# Side-chain substitutions in a nanobody against a RelE/ParE family toxin

The site on this bacterial type II toxin-antitoxin system toxin posed a mixed chemical problem: a binder had to accommodate charged side chains, nonpolar surface and exposed loop backbone together. All structures and binding changes were computed, and none was measured.

Target sequence: MAYRIQFTRDGLKDAKALPRNVKNSLARELKAILARNPTSSSEALREPLAGWRTFHWGKYRVVFKLYDDLQIIAVAGIGKHSSHAIQDIYKRLEELAKTGRLAEKIVAALRGFSESEK

Starting nanobody (VHH): QVQLVESGGGLVQAGGSLRLSCAASGFTEEVWRMEWYRQAPGKEREGVANIWTYGHGTRYADSVKGRFTISRDNAKNTVYLQMNSLKPEDTAVYYCNVQASELFEESKSYWGQGTQVTVSA

Here is the predicted structure of the unmutated complex.
């Protein structure tokens, strides 16, 4: 059974900023691969990003967290990595995970109701 | 063309039961959650129950837990609200809501017209 892909505010902003052809191709890959096999198709990140995962697609990285009780993938960011520096790659993923603190806020709201009660 | 058709409302005595239905059709976007809301006269609209189209997630307002059950029939693309042990406080217009989106887009909220539930003492 496939997982639902949800975005944090920053993750959605990253996705919307992608060129149309990249966005369309990535959407197909996320639905076909990540959503169906999130653990086997991704890599667990290490400290300080423990508990987060990355999906590698060409020069792009999709940083997300799994919530198995809701069967969702909460995407916190999408970004390119530099092929020239390992430290730069790690730093960029770390920055995406910092913006991904909103993933817990988004998931908490999703456990409630979609429309405001007040 | 998106359509949400609610049915099953009516007048019932306290302690009785009703089953609400909401048939959803015409979506080109991914429906990922279906919800029931209610609004009593002079009160703000409140969430009653919701169900995810993926996984097994359901949620209930505290005031209805143990009395109301949300379910769905994927073959009919229909969500149900079984309301048991009804109280006069459950009197309201009940609204179906559907959350749908394409990947990389904000979710859109679609509303039904509502169905009246009246619980007499």
């Amino acid at each position: 059974m496939a997982y639902r892909i949800q975005f944090t505010r920053d993750g959605l902003k990253d996705a919307k900023a992608l060129p149309r052809n990249v966005k369309n191709s990535l959407a197909r890959e996320l639905k076909a691969i990540l959503a169906r096999n999130p653990t086997s198709s991704s890599e667990a990140l290490r400290e300080p990003l423990a508990g987060w995962r990355t999906f590698h697609w060409g020069k792009y990285r999709v940083v997300f967290k799994l919530y198995d009780d809701l069967q969702i993938i909460a995407v916190a960011g999408i970004g390119k990595h530099s092929s020239h520096a390992i430290q730069d790659i790690y730093k960029r993923l770390e920055e995406l995970a910092k913006t991904g603190r909103l993933a817990e806020k988004i998931v908490a709201a999703l456990r409630g109701f979609s429309e405001s009660e007040k | 063309q998106v359509q949400l058709v609610e049915s099953g409302g009516g007048l019932v005595q306290a302690g009785g039961s009703l089953r609400l239905s909401c048939a959803a059709s015409g979506f080109t976007e991914e429906v990922w959650r279906m919800e029931w809301y209610r609004q009593a006269p002079g009160k703000e609209r409140e969430g009653v129950a919701n169900i995810w189209t993926y996984g097994h997630g359901t949620r209930y307002a505290d005031s209805v837990k143990g009395r109301f059950t949300i379910s769905r029939d994927n073959a009919k693309n229909t969500v149900y609200l079984q309301m048991n042990s009804l109280k006069p406080e459950d009197t309201a217009v009940y609204y179906c809501n559907v959350q749908a989106s394409e990947l990389f887009e904000e979710s859109k909220s679609y509303w039904g017209q509502g169905t009246q539930v009246t619980v007499s003492a």

Numbering is sequential along each chain and follows no antibody scheme. Residues belong to the binder unless assigned to the target. Each variant was built from and compared with the reference, the best design so far, which carried forward unless explicitly replaced.

## 1. G55Q and Q99L

G55Q in CDR2 with Q99L in CDR3 was predicted to make the nanobody bind worse. The G55 backbone had hydrogen-bonded to target Q71, whereas Q55 only grazed that region. L99 still lay against target S114, but R33 lost its hydrogen bond to that serine, and new contacts from Y37 and Y54 apparently did not compensate.

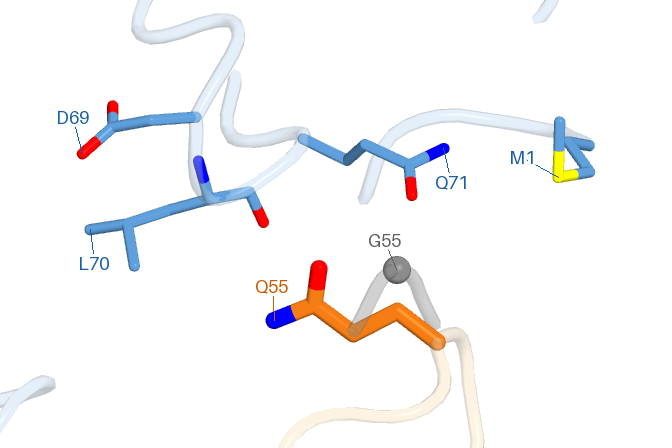
G55Q beside target D69, L70 and Q71, with the old side chain gray, the new one orange and target residues blue. Throughout, dashed lines are the polar contacts of just the one model drawn; the discussion ignores those that don't recur across predictions.

## 2. L103Y and F104V

For the L103Y/F104V variant, predicted binding deteriorated sharply. These CDR3 residues had covered a largely nonpolar target patch around F7, A27 and L30. The variant could not be placed reliably, but enlarging one side chain while shrinking its neighbor plausibly spoiled the fit.

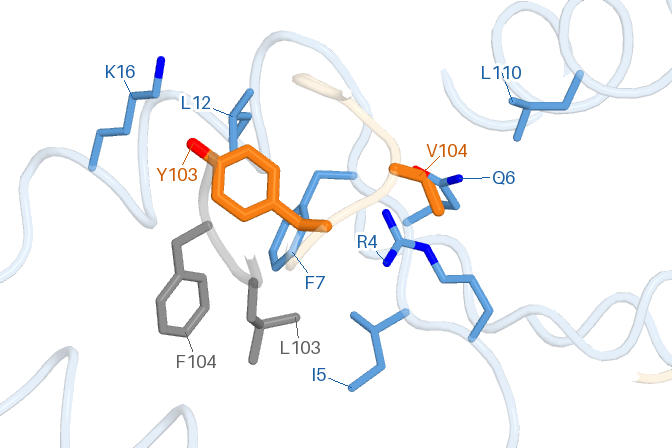
L103Y and F104V, overlaid on the reference pose, near target I5, F7 and L12.

## 3. N50Q and L103I

Under N50Q and L103I, computed affinity stayed about the same. Q50 in CDR2 preserved the hydrogen bond to the target G112 backbone and the contact with target F113. I103 lost target I5 but retained the rest of the patch, as suited a similarly sized aliphatic residue.

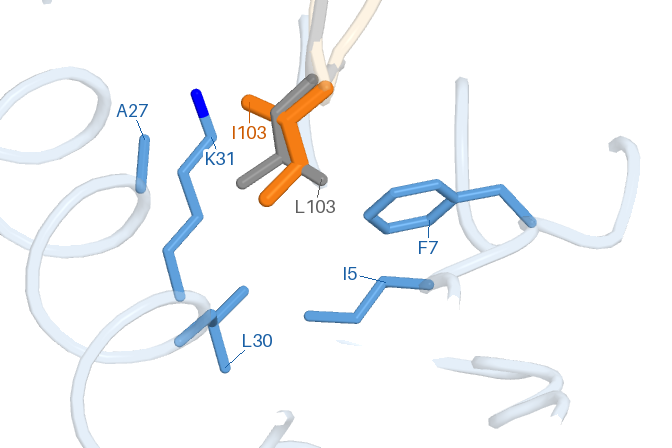
L103I among target I5, F7, A27, L30 and K31.

## 4. S101Y and L103Q

S101Y with L103Q made for a worse predicted binder. S101 in CDR3 had hydrogen-bonded to target R4. No dependable pose emerged, so either the bulky tyrosine or a polar amide on the nonpolar patch could have been responsible.

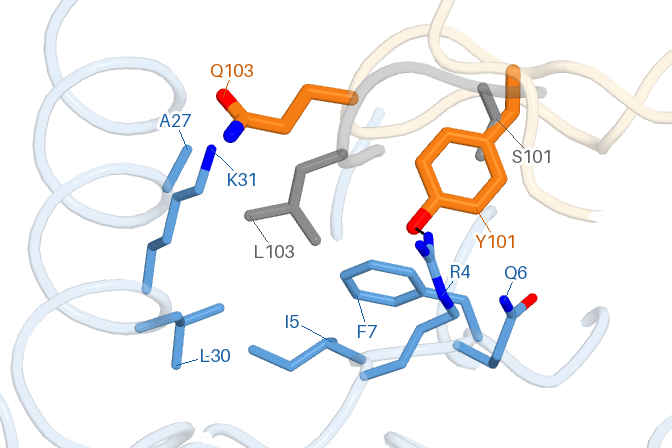
S101Y and L103Q near target R4, F7 and A27.

## 5. A49L and G55K

According to the model, A49L with G55K greatly decreased binding. Framework A49 had scarcely reached target F113, while G55 had bonded to target Q71. The binding geometry was uncertain, although both larger side chains might have caused crowding.

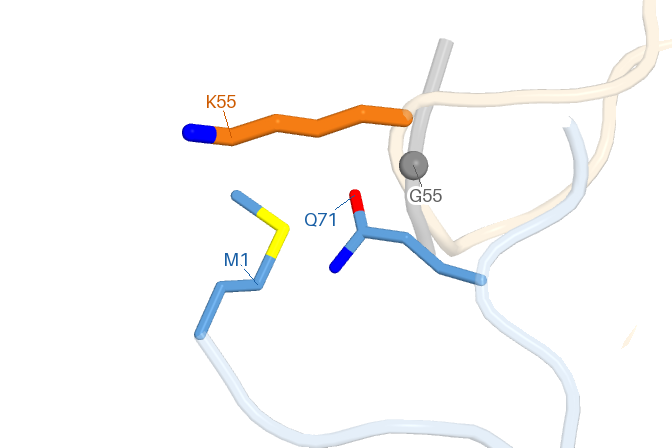
G55K, overlaid on the reference pose, beside target M1 and Q71.

## 6. G47S and F104Y

The model indicated that G47S with F104Y severely weakened the interface, leaving no credible pose. Framework G47 had lain at the edge of target F113. Tyrosine might have forced a hydroxyl into the nonpolar site of F104, but the substitutions were not separated.

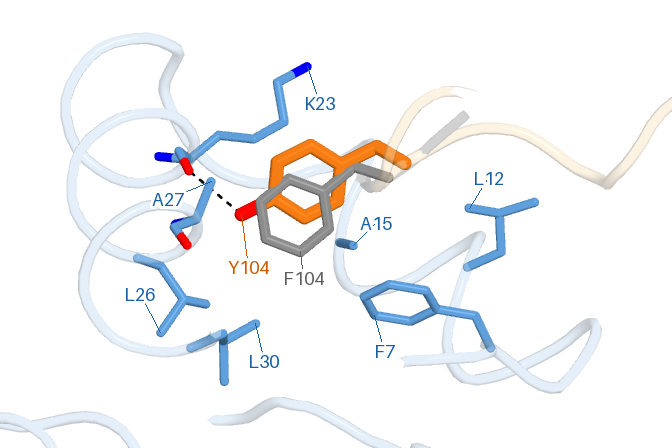
F104Y among target F7, A15, L26 and L30.

## 7. G55Y and N97Y

G55Y with N97Y was predicted to make the nanobody bind far worse, and its placement was unresolved. N97 in CDR3 had only brushed target E115. Every replacement of G55 had accompanied a loss, suggesting a need for glycine's small size or flexibility, though none was tested alone.

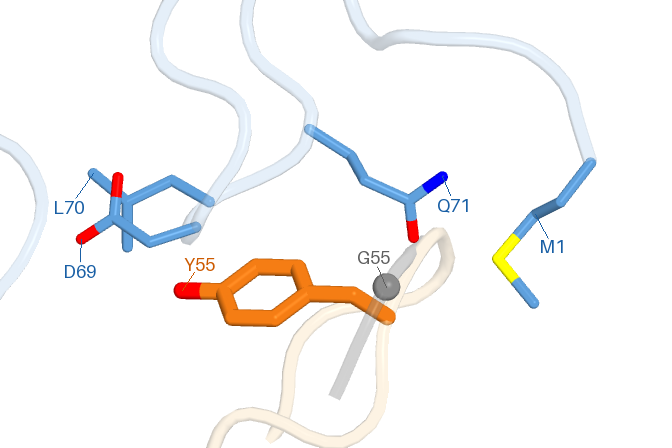
G55Y beside target D69, L70 and Q71.

## 8. N50L and W52Y

For the N50L/W52Y variant, predicted binding improved, and it became the reference. L50 gave up the hydrogen bond to target G112 but offered a nonpolar partner to target F113. Y52 in CDR2 kept contact with target L70 and I72 and hydrogen-bonded to the backbone of target L110, against which tryptophan had only packed. Either change could have supplied the gain.

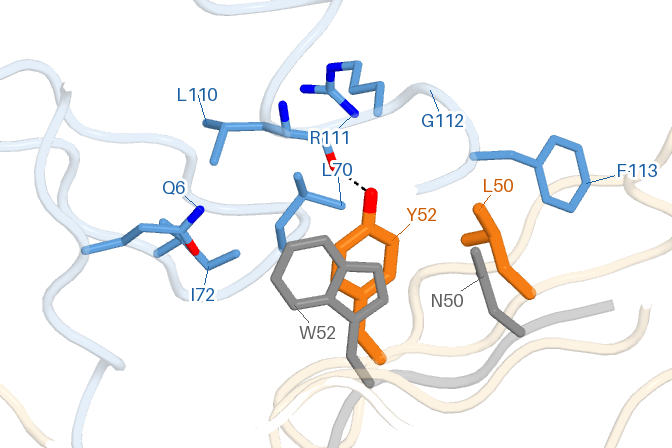
N50L and W52Y near target L70, I72, L110 and F113.

## 9. G47S and Y54W

Under G47S and Y54W, computed affinity fell steeply, with no trustworthy pose. Y54 in CDR2 had rested against target R4, where an indole might have fitted poorly. G47S had now appeared in two heavily penalized variants, making it an equally plausible cause.

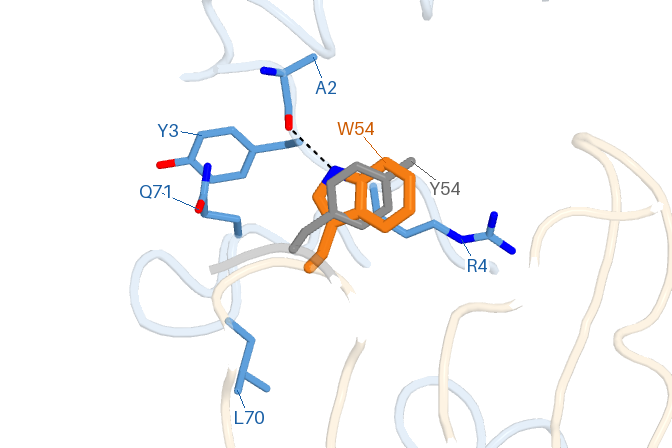
Y54W near target A2, Y3 and R4.

## 10. E30L and Y52A

E30L with Y52A made for a much worse predicted binder. Although the variant's contacts were uncertain, leucine could not reproduce the salt bridge from E30 in CDR1 to target R4. Alanine also lacked the ring and hydroxyl that Y52 had presented to target L70 and L110.

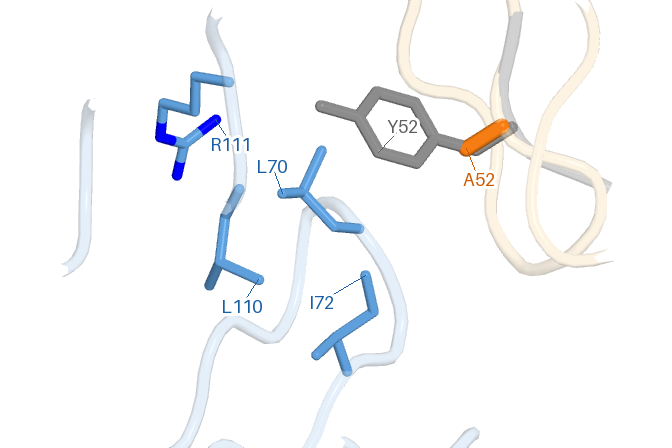
Y52A, overlaid on the reference pose, near target L70, I72 and L110.

## 11. E30W and S101D

According to the model, E30W with S101D greatly decreased binding, and no reliable complex formed. Both original residues had engaged target R4. Moving the negative charge from position 30 to 101 apparently did not replace that arrangement.

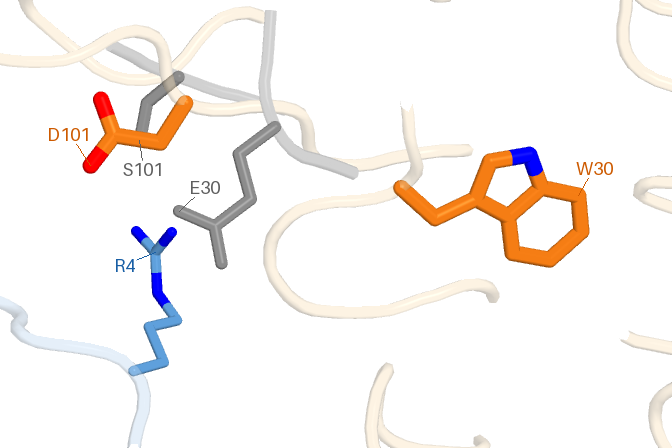
E30W and S101D, overlaid on the reference pose, beside target R4.

## 12. Y54I and S109L

The model indicated that Y54I with S109L weakened the interface. I54 left target R4 for target M1 and Q71. L109 in CDR3 touched target S114 but could not keep the serine's hydrogen bond to target E115. These losses seemingly outweighed a new salt bridge from R45 to that glutamate.

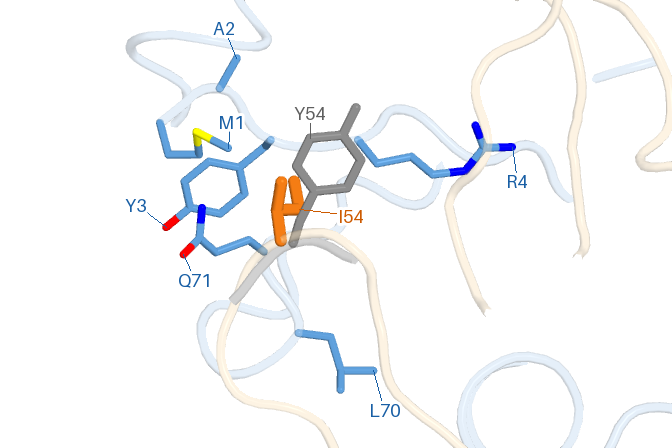
Y54I near target M1, R4 and Q71.

## 13. Y54R and E102D

Y54R with E102D was predicted to make the nanobody bind better, and the variant became the reference. R54 maintained contact with target R4, added target Y3 and hydrogen-bonded to the target A2 backbone. Its reach and donor groups probably explained the gain, since neither acid at CDR3 position 102 held a persistent target contact.

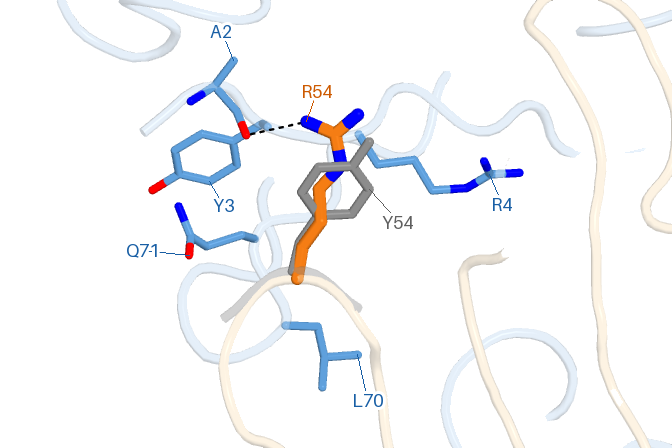
Y54R beside target A2, Y3 and R4.

## 14. E30D and D102L

For the E30D/D102L variant, predicted binding improved, and both substitutions were carried forward. The shorter D30 retained the salt bridge to target R4 without packing against it, and L102 made no stable target contact. R54 gained contact with target Q71 and S109 bonded to target E115, but other contacts lapsed, leaving the improvement without a clear explanation.

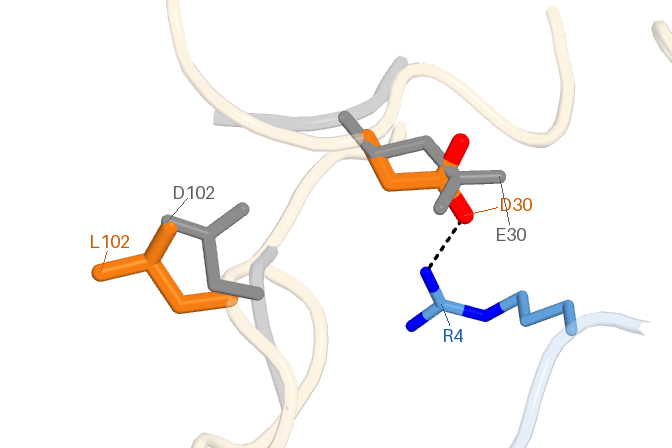
E30D and D102L with target R4.

## 15. Y52W and Q99R

Under Y52W and Q99R, computed affinity declined. W52 kept the contact with target L70 and the bond to target L110, adding target R111, while R99 engaged target S114 as glutamine had. The loss of the bond from S109 to target E115 explained little, since that bond had also disappeared in an improved variant.

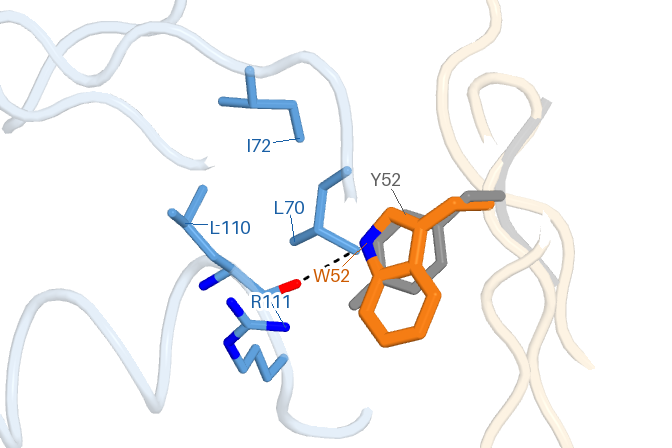
Y52W near target L70, L110 and R111.

## 16. V48R and L103I

V48R with L103I made for an essentially unchanged binder in the prediction. Framework position 48 remained peripheral to target F113. I103 traded target F7 for target L30 within the same patch, again suggesting that either aliphatic isomer fitted.

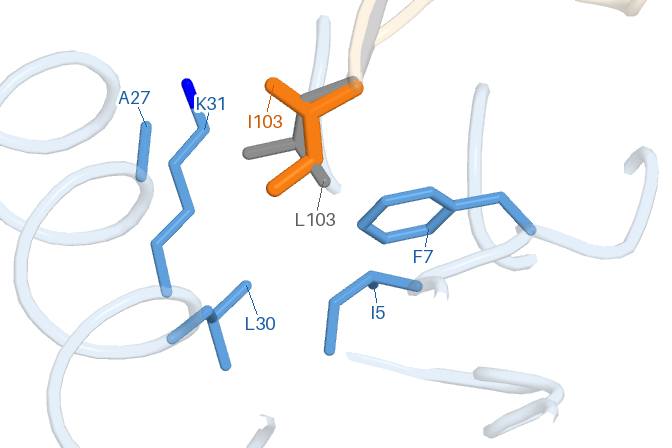
L103I among target I5, F7, A27, L30 and K31.

## 17. G47R and E105L

According to the model, G47R with E105L greatly decreased binding and left the pose undetermined. G47 and the CDR3 residue E105 had only skimmed target F113 and L12, respectively, so lost contacts offered little explanation. The repeated penalties suggested that position 47 had little room for a side chain.

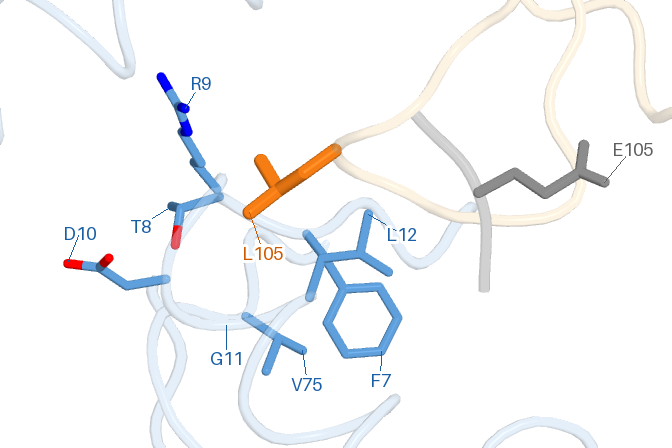
E105L, overlaid on the reference pose, near target R9, D10 and L12.

## 18. S101E and E106Y

The model indicated that S101E with E106Y severely weakened the interface. E101 hydrogen-bonded to target Q6 instead of target R4, which picked up bonds to V31 and T53. Y106 in CDR3 remained marginal at target L12. Q99, L103 and S109 all lost contacts, consistent with a disturbed CDR3 fit.

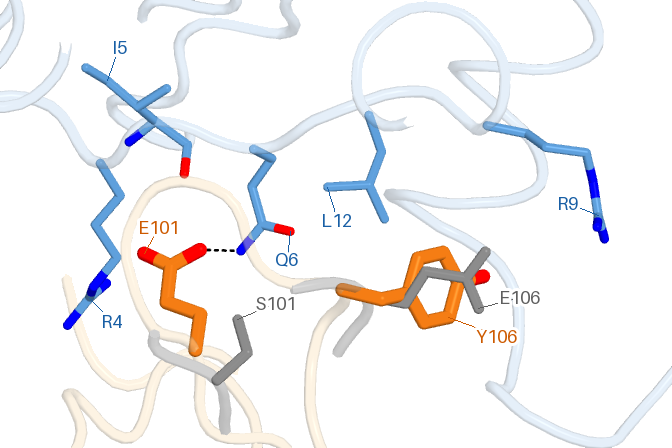
S101E and E106Y near target R4, Q6, R9 and L12.

## 19. V48L and S101R

V48L with S101R was predicted to make the nanobody bind far worse, with no convincing pose. Position 48, at the fringe of target F113, had accepted arginine earlier. The likelier cause was therefore R101, which replaced a small hydrogen-bonding partner of target R4 with a large, like-charged group.

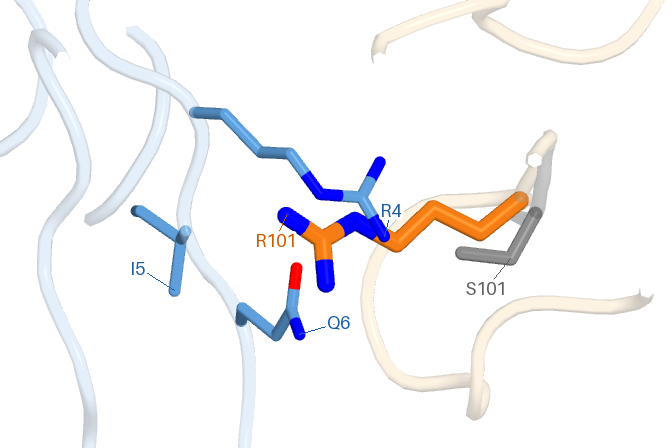
S101R, overlaid on the reference pose, near target R4, I5 and Q6.

## Final design and predicted preferences

The best design was variant 14, carrying E30D, N50L, W52Y, Y54R and E102L. Its predicted binding was far better than that of the starting nanobody, and its interface was modelled with confidence.

Final sequence: QVQLVESGGGLVQAGGSLRLSCAASGFTEDVWRMEWYRQAPGKEREGVALIYTRGHGTRYADSVKGRFTISRDNAKNTVYLQMNSLKPEDTAVYYCNVQASLLFEESKSYWGQGTQVTVSA

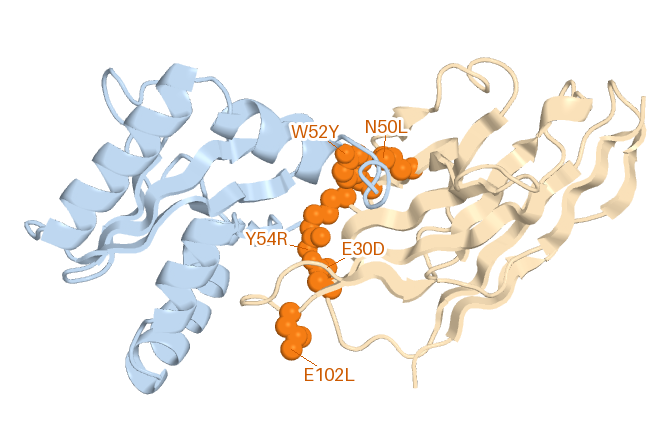
The final complex, with the target pale blue, the binder pale orange and side chains differing from the start as orange spheres.

Around target R4, the predictions favored an acid at position 30, serine at 101 and arginine at 54 reaching the target A2 backbone, with W32 packed alongside. On the patch around target F7 and A27, they favored leucine or isoleucine at 103 and phenylalanine at 104. Leucine at 50 suited target F113, and tyrosine at 52 suited target L70 and the L110 backbone. The unaltered R33, E35, Y37 and R59 supplied hydrogen bonds along target residues 110–115, joined by Q99 and S109.

Because substitutions were paired, individual preferences remained inferences. The predictions argued against replacing G47 or G55, removing the acid at 30, truncating the ring at 52, enlarging or charging S101, and placing polar groups at 103 or 104.